# Antibody Fv variants against a type II toxin-antitoxin system HicA family toxin

Target sequence: MGGKLRVLSGKELVDFFASYGFTVHRQNASHIKLRRMLNGIKEILIIPNHKPIAKGTLKAIFHQAARYIPESELRKRFYR

Starting Fv, numbered sequentially along each chain: VH: EVQLVESGGGLVQPGRSLRLSCAASGFIFRDYVMHWARQVPGKGLEWVSGITGRTGATEYADSVKGRFAMSRDNAKNSLYLEMNSLRTEDTALYYCAKVEVVTVGGLLITIMVWGQGTTVTVSS VL: DIQMTQSPSSLSASVGDRVTITCRASQSIDNELSWYQQKPGKAPKLLINSASILQSGVPPWFSGSGSGTDFTLTISSLQPEDFATYYCQQYYDFRTTFGQGTKVEIK

Predicted complex (target, then binder):
Amino acid sequence: MGGKLRVLSGKELVDFFASYGFTVHRQNASHIKLRRMLNGIKEILIIPNHKPIAKGTLKAIFHQAARYIPESELRKRFYR
Amino acid sequence: EVQLVESGGGLVQPGRSLRLSCAASGFIFRDYVMHWARQVPGKGLEWVSGITGRTGATEYADSVKGRFAMSRDNAKNSLYLEMNSLRTEDTALYYCAKVEVVTVGGLLITIMVWGQGTTVTVSS
Amino acid sequence: DIQMTQSPSSLSASVGDRVTITCRASQSIDNELSWYQQKPGKAPKLLINSASILQSGVPPWFSGSGSGTDFTLTISSLQPEDFATYYCQQYYDFRTTFGQGTKVEIK
Repeated sequence: MGGKLRVLSGKELVDFFASYGFTVHRQNASHIKLRRMLNGIKEILIIPNHKPIAKGTLKAIFHQAARYIPESELRKRFYR
Repeated sequence: EVQLVESGGGLVQPGRSLRLSCAASGFIFRDYVMHWARQVPGKGLEWVSGITGRTGATEYADSVKGRFAMSRDNAKNSLYLEMNSLRTEDTALYYCAKVEVVTVGGLLITIMVWGQGTTVTVSS
Repeated sequence: DIQMTQSPSSLSASVGDRVTITCRASQSIDNELSWYQQKPGKAPKLLINSASILQSGVPPWFSGSGSGTDFTLTISSLQPEDFATYYCQQYYDFRTTFGQGTKVEIK
């Protein structure tokens, strides 16, 4: 993986995933559920409602999102 | 200040083509989903097409698919709608719209922000 | 596509009346529904998002309810500035769609 993980908040990740068509579906004090219905395919991401998000959790979100978004684009947002 | 300014509307004959533009400012354009919608005078709103920010994936309403082509130039902060084989029923006020996430009462919500529109009239 | 059926298509009401507008989706859209107000010559103005979340600057006599397929916009006490056309919109699908509109006119 090389590079250093950025310090990111749940809001910053919500904004980033919104650029790929994810919308806020549900939220509570601990988590934000994002969803995208595009080309007939439903895709879901779970984001902690924290500022900042712990490093281990960021890595888990990265791998979750890599199913839907090119890894090269994710690295630009997650790593510096 | 977020601004969306549509242009390129006008009067054209059926079967001809027209290109609409939407100039975006006040935000990082490539980070946002964009849509075109239209409204026939005295009628309701109709979604026309949408495009994702970074990947540029597009979808079209069935009424325009195969005739309209939506694109974006992230370097120029511009959204385009190429309208081919125009029909009289394409006559409408065309809006550019931005999808963003805002905070309301501590909650994150997804909203659409609209431009002022540009008028297309397709008439013999 | 997800079809949005709005009812009624128009209504006449007096200042102070309670006005109810309904919107039905052809399939479940959970709570991913917005309500807009549009006055002649103006772009649509967002009133309510997520079925029930009132936007900043929107008067407190507007409210929204519902989930799944059935949604309601309520104007608890109609004011002179509320005569307009109202639209629902689903954003559950990237292929977003609108109701046909409800025109609210002064009696």

All structures and binding outcomes here are computational predictions, and none comes from an assay.

## 1. VL F94W

Were the binder to carry VL F94W, how would it fare relative to the starting design, our first template?

Prediction: Likely far worse, so the template stays. In CDR-L3, Phe94 forms a backbone-to-backbone hydrogen bond with target Met37 and rests against Leu38 of the same strand. Trp94 keeps both contacts, but VH Glu59 loses its packing against target Asn39. The larger indole may crowd this corner, although that small change hardly explains so large a drop.

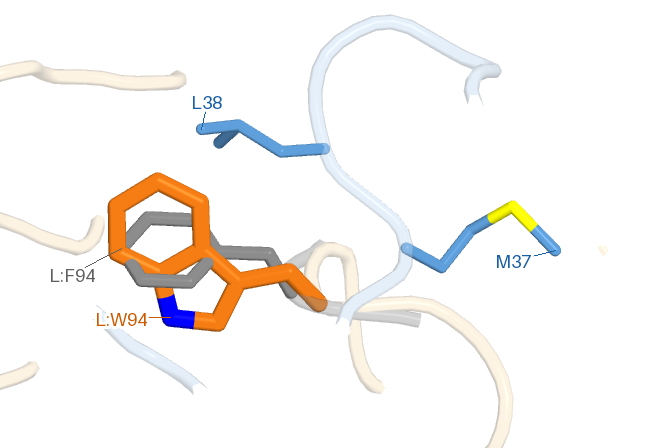
VL F94W beside target Met37 and Leu38, with the old side chain gray, the new one orange and target residues blue. Throughout, dashed lines are the polar contacts of just the one model drawn; the text follows the consensus of the predictions, so the two can differ.

## 2. VH R54P

What is the consequence of VH R54P for target engagement?

Prediction: Probably stronger engagement, and this variant becomes the template. Arg54 in CDR-H2 lies against target Tyr20. Pro54 meets both Ser19 and Tyr20 on that helix, and VH Val33 now reaches Ser19 too. Proline's compact ring restricts the backbone, which plausibly holds the loop in a shape that fits the helix.

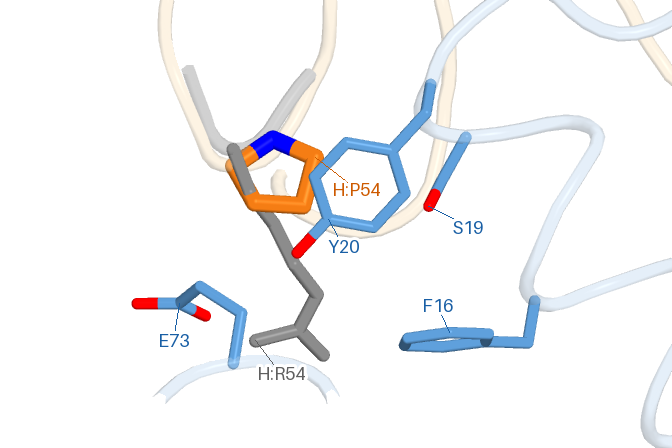
VH R54P with target Phe16, Ser19, Tyr20 and Glu73.

## 3. VH D31L and VL D30Q

Do VH D31L and VL D30Q together weaken or strengthen binding?

Prediction: They weaken it greatly, and neither is kept. VH Asp31 in CDR-H1 only grazes target Ser19, and leucine remains just as peripheral, near Asp15 and Ser19. In CDR-L1, Gln30 keeps the aspartate's contact with target His25 and adds a hydrogen bond to it. These contacts do not explain the loss. Removing two negative charges may be costly against a target rich in lysine and arginine, but neither substitution can be singled out.

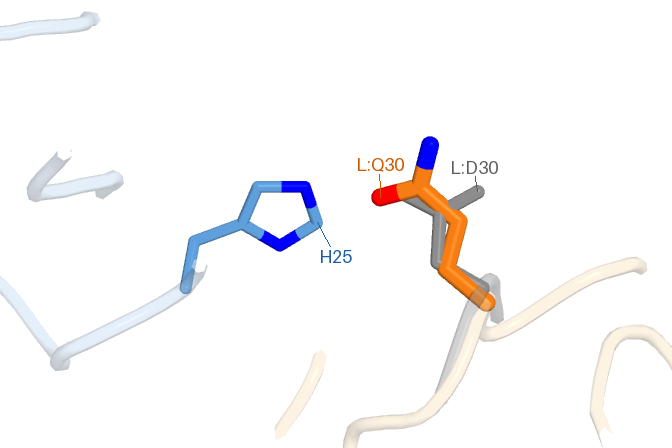
VL D30Q with target His25.

## 4. VH T55V

Briefly, what does VH T55V do to binding?

Prediction: Essentially no effect, so Thr55 stays. Valine replaces a hydroxyl with a methyl group while keeping the branched shape. It preserves this CDR-H2 position's contact with target Tyr20 and also touches Glu73. The hydroxyl therefore seems dispensable, and extra hydrophobicity brings no evident reward.

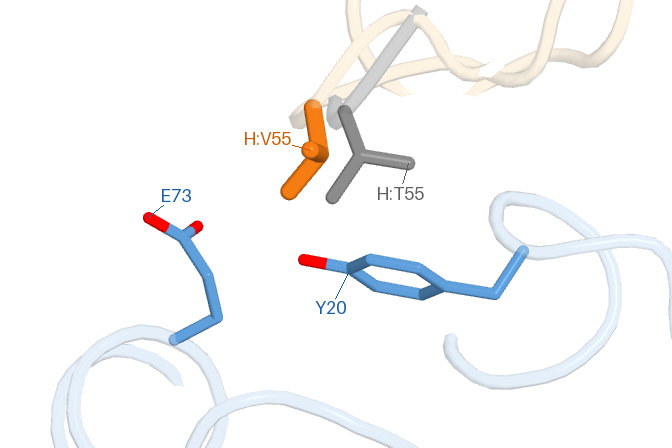
VH T55V with target Tyr20 and Glu73.

## 5. VH V33S and VH V101A

Is the combination of VH V33S and VH V101A deleterious to binding?

Prediction: Yes, severely so, and both valines stay. Val33 in CDR-H1 sits against target Ser19, and Val101 in CDR-H3 against target Val14. The smaller replacements retain those contacts. Ser33 also hydrogen-bonds to the backbone of target Ala18, the Ala101 backbone bonds to target Asp15, and VL Tyr91 gains contact with target Thr23. The new polar contacts may fail to repay the nonpolar bulk lost along the helix, though each substitution's share is unknown.

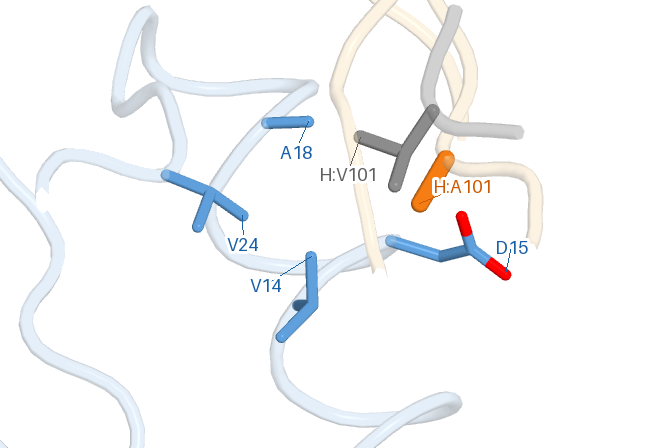
VH V101A with target Val14, Asp15, Ala18 and Val24.

## 6. VH P54I

Is VH P54I expected to be affinity-enhancing or affinity-reducing?

Prediction: Expected to be reducing, so Pro54 remains. Where proline nestles against target Ser19 and Tyr20, isoleucine only brushes them and Glu73. Since proline outperforms both arginine and isoleucine, its advantage probably comes from ring shape and backbone restraint more than from hydrophobicity alone.

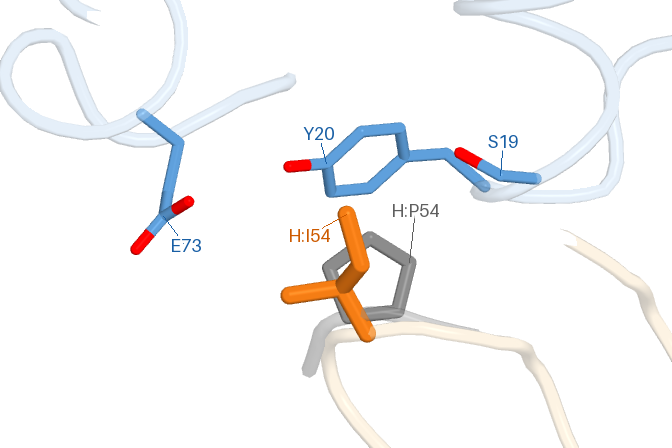
VH P54I with target Ser19, Tyr20 and Glu73.

## 7. VH A57Q and VL D93N

With VH A57Q and VL D93N, how would the binder compare with the template?

Prediction: Likely better, and both enter the template. Ala57 in CDR-H2 scarcely reaches target Leu38, whereas the longer glutamine lies against it. In CDR-L3, Asn93 keeps the aspartate's contact with target Met37 but sheds its charge, which may suit that nonpolar neighbor.

Elsewhere, VH Arg30 gains a salt bridge to target Glu73 while approaching the like-charged Lys76. VL Asp30 gains a hydrogen bond to target His25, and VL Tyr92 loses contact with Met37. The credit belongs to the pair, as neither substitution is tested alone.

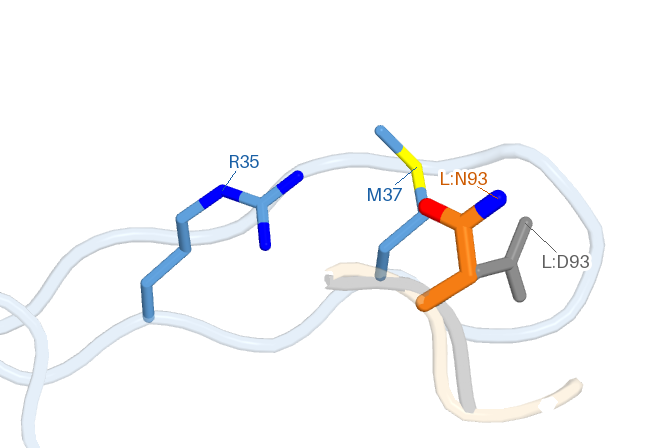
VL D93N with target Arg35 and Met37.

## 8. VH E59R

How does VH E59R affect target engagement?

Prediction: Probably no change, and Glu59 is retained. This CDR-H2 glutamate contacts target Leu38 and Asn39 and hydrogen-bonds to the Asn39 backbone. Arginine also lies along Leu38, bonding to its backbone and to Asn39. VL Tyr92 regains target Met37, while VH Arg30 leaves target Glu73 and Lys76, and VH Thr55 leaves target Pro70. Tolerance of a charge reversal suggests that reach and hydrogen bonding matter more here than the sign of the charge.

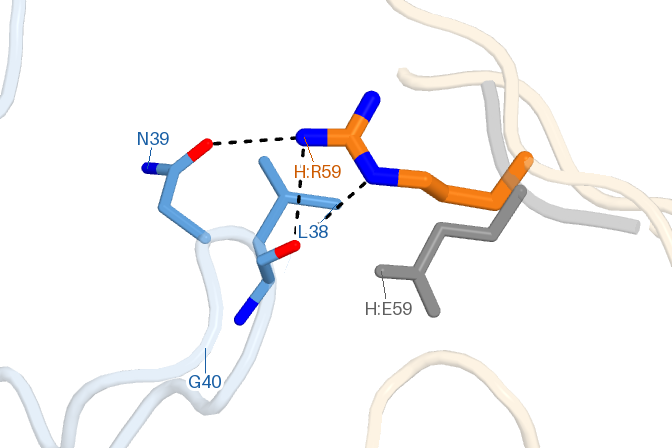
VH E59R with target Leu38, Asn39 and Gly40.

## 9. VL E32Q

Does VL E32Q weaken or strengthen binding?

Prediction: It strengthens binding, and Gln32 joins the template. In the starting design, Glu32 of CDR-L1 bonds to target Thr23 and forms a salt bridge with Arg35, but by this stage it instead contacts and hydrogen-bonds to target His25. Glutamine stays against His25 and bonds to its backbone. An amide can donate as well as accept hydrogen bonds and costs less to bury than a carboxylate, which may suit this strand.

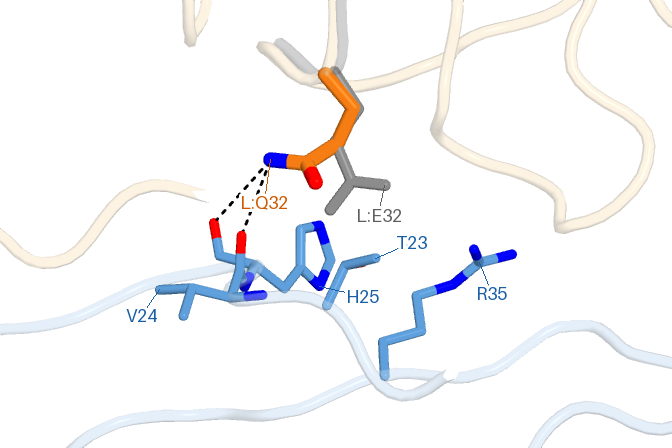
VL E32Q with target Thr23, Val24, His25 and Arg35.

## 10. VH T103A and VL F94Y

In short, what do VH T103A and VL F94Y do to binding?

Prediction: They impair it, and both are dropped. Thr103 in CDR-H3 has only a glancing contact with target Lys11, and alanine has no lasting one. Tyr94 reproduces the phenylalanine's contacts with target Gly21 and Leu38 and its backbone bond to Met37, but VH Gln57 loses Leu38. As with tryptophan, enlarging VL residue 94 coincides with a CDR-H2 residue losing a contact. Crowding is thus plausible, although T103A may also contribute.

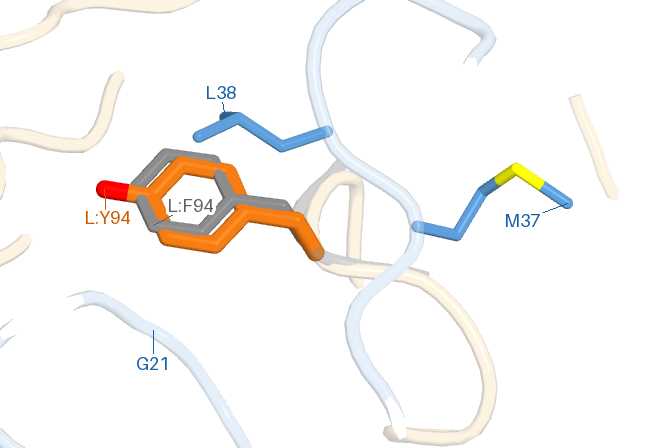
VL F94Y with target Gly21, Met37 and Leu38.

## 11. VH Q57R

Is VH Q57R deleterious to binding?

Prediction: No, it is neutral, and Gln57 stays. Arginine preserves the contact with target Leu38 and adds a hydrogen bond to Asn39, as does VH Glu59. It also brings positive charge close to target Arg36, so repulsion may cancel the benefit of the new bonds.

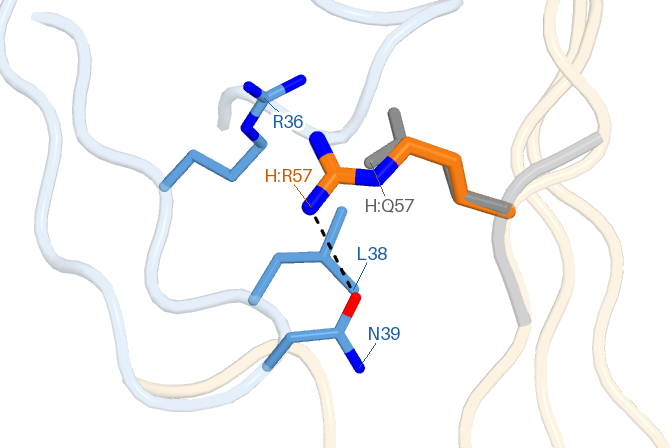
VH Q57R with target Arg36, Leu38 and Asn39.

## 12. VL Y92L

Should VL Y92L be expected to enhance or reduce affinity?

Prediction: Expected to do neither, so Tyr92 remains. This CDR-L3 residue leans on target Arg35 and hydrogen-bonds to it through its own backbone. Leucine does the same and also touches target His25, while VL Asn93 gains a bond to Arg35. An aromatic ring appears unnecessary when another bulky side chain covers the surface.

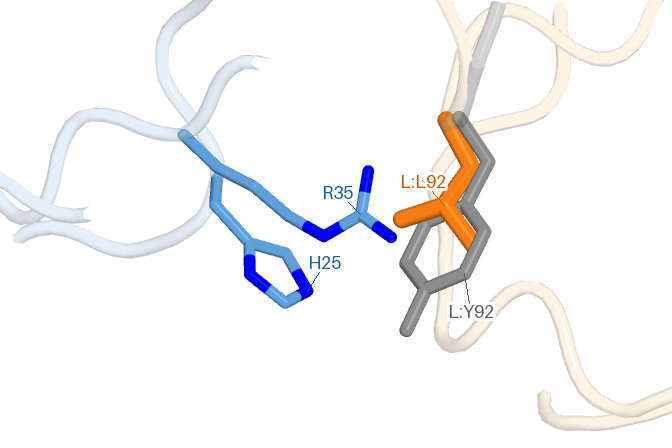
VL Y92L with target His25 and Arg35.

## 13. VH L108F

Were the binder to carry VH L108F, how would it fare against the target?

Prediction: Likely on par with the template, which keeps Leu108. The CDR-H3 leucine contacts target Lys11 and Val14, and its backbone bonds to target Gln27. Phenylalanine retains Lys11 and that bond but trades Val14 for Ile32. Exchanging one hydrophobic partner for another seems an even trade.

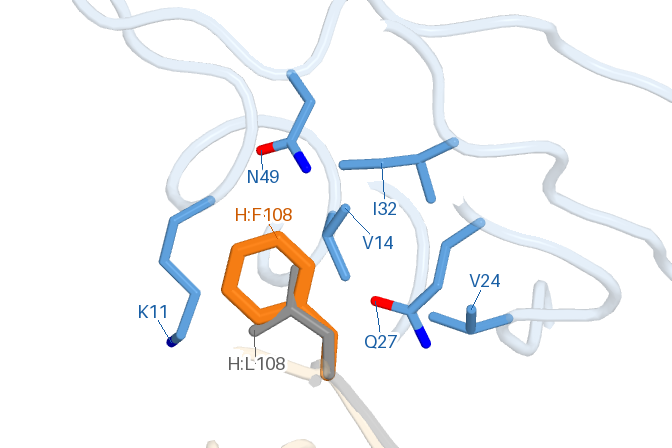
VH L108F with target Lys11, Val14, Val24, Gln27, Ile32 and Asn49.

## 14. VH G53F and VH L108F

What follows for target engagement from combining VH G53F with VH L108F?

Prediction: Probably much weaker engagement, so the template stands. Gly53 in CDR-H2 makes a backbone-to-backbone hydrogen bond with target Ser19. In the variant, the binder shifts on the target and this bond disappears, leaving Phe53 skimming target Tyr68, Ile69 and Pro70. Phe108 has no stable target contact. VH Arg30, Pro54 and Thr55 also lose target Glu73, Ser19 and Tyr20, respectively.

Because L108F alone is neutral, G53F is the likely cause. Glycine probably permits a close approach to the helix that a bulky ring blocks.

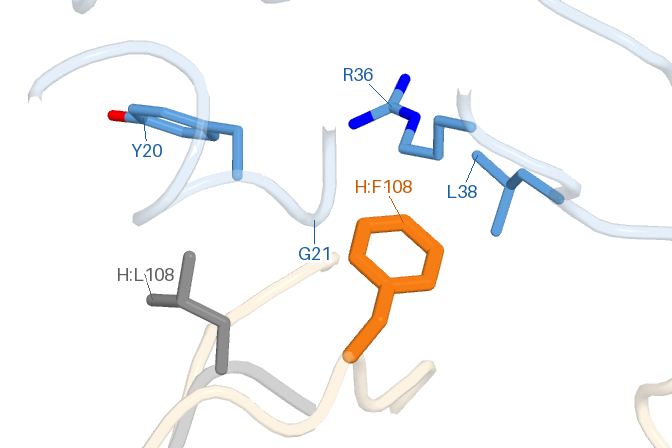
VH L108F, with the template laid onto the variant's pose, and target Tyr20, Gly21, Arg36 and Leu38.

## 15. VL Y91R

Does VL Y91R make binding weaker or stronger?

Prediction: Neither; it holds steady, and Tyr91 stays. Both tyrosine and arginine at this CDR-L3 position make only faint contact with target Thr23. VL Tyr92 gains contact with target His25, while VL Asp30 loses a salt bridge to target Arg26. Position 91 seems too peripheral for this exchange to matter.

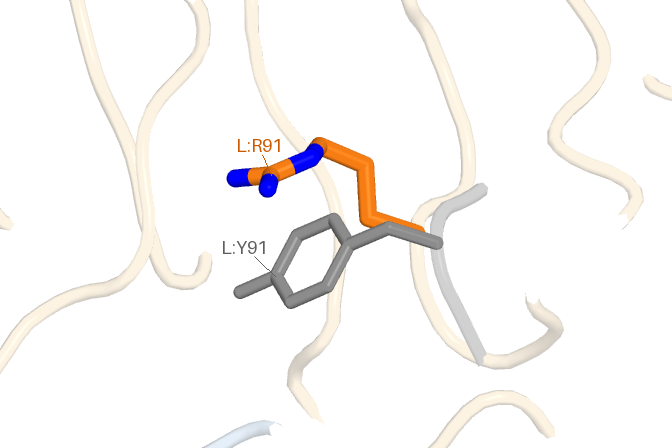
Close-up of VL Y91R, with no target residue near enough to be drawn.

## What this target wants from a binder

The best design is variant 9, carrying VH R54P and A57Q with VL E32Q and D93N. It is predicted to bind far better than the starting design, and its interface is modelled with confidence.

Final sequence: VH: EVQLVESGGGLVQPGRSLRLSCAASGFIFRDYVMHWARQVPGKGLEWVSGITGPTGQTEYADSVKGRFAMSRDNAKNSLYLEMNSLRTEDTALYYCAKVEVVTVGGLLITIMVWGQGTTVTVSS VL: DIQMTQSPSSLSASVGDRVTITCRASQSIDNQLSWYQQKPGKAPKLLINSASILQSGVPPWFSGSGSGTDFTLTISSLQPEDFATYYCQQYYNFRTTFGQGTKVEIK

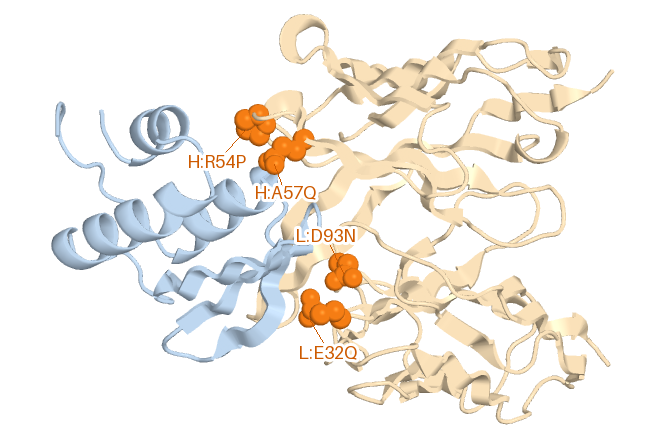
The final complex, with the target pale blue, the binder pale orange and side chains that differ from the start as orange spheres.

At target Ser19 and Tyr20, the predictions favor a close-fitting CDR-H2: glycine at VH 53, proline at 54, and threonine or valine at 55. Near target Leu38 and Asn39, they accept long polar side chains at VH 57 and 59.

In the model, CDR-H3 spans the target's helix and strands. VH Val101 meets Val14, Leu107 meets Gln27, and Thr110 contacts Thr23 and bonds to the Val24 backbone. VH 108 accommodates leucine or phenylalanine.

In VL, the predictions favor glutamine at 32 beside target His25, with Asp30 retained near His25 and Arg26. Along target Arg35 to Leu38, they favor tyrosine or leucine at 92, asparagine at 93 (tested alongside VH Gln57) and phenylalanine at 94.

They argue against a bulky residue at VH 53, isoleucine at VH 54 and tryptophan at VL 94. They also disfavor three pairings: shrinking VH Val33 and Val101, VH D31L with VL D30Q, and VH T103A with VL F94Y. Added hydrogen bonds alone are a poor guide, since several variants gain them with no predicted improvement in binding.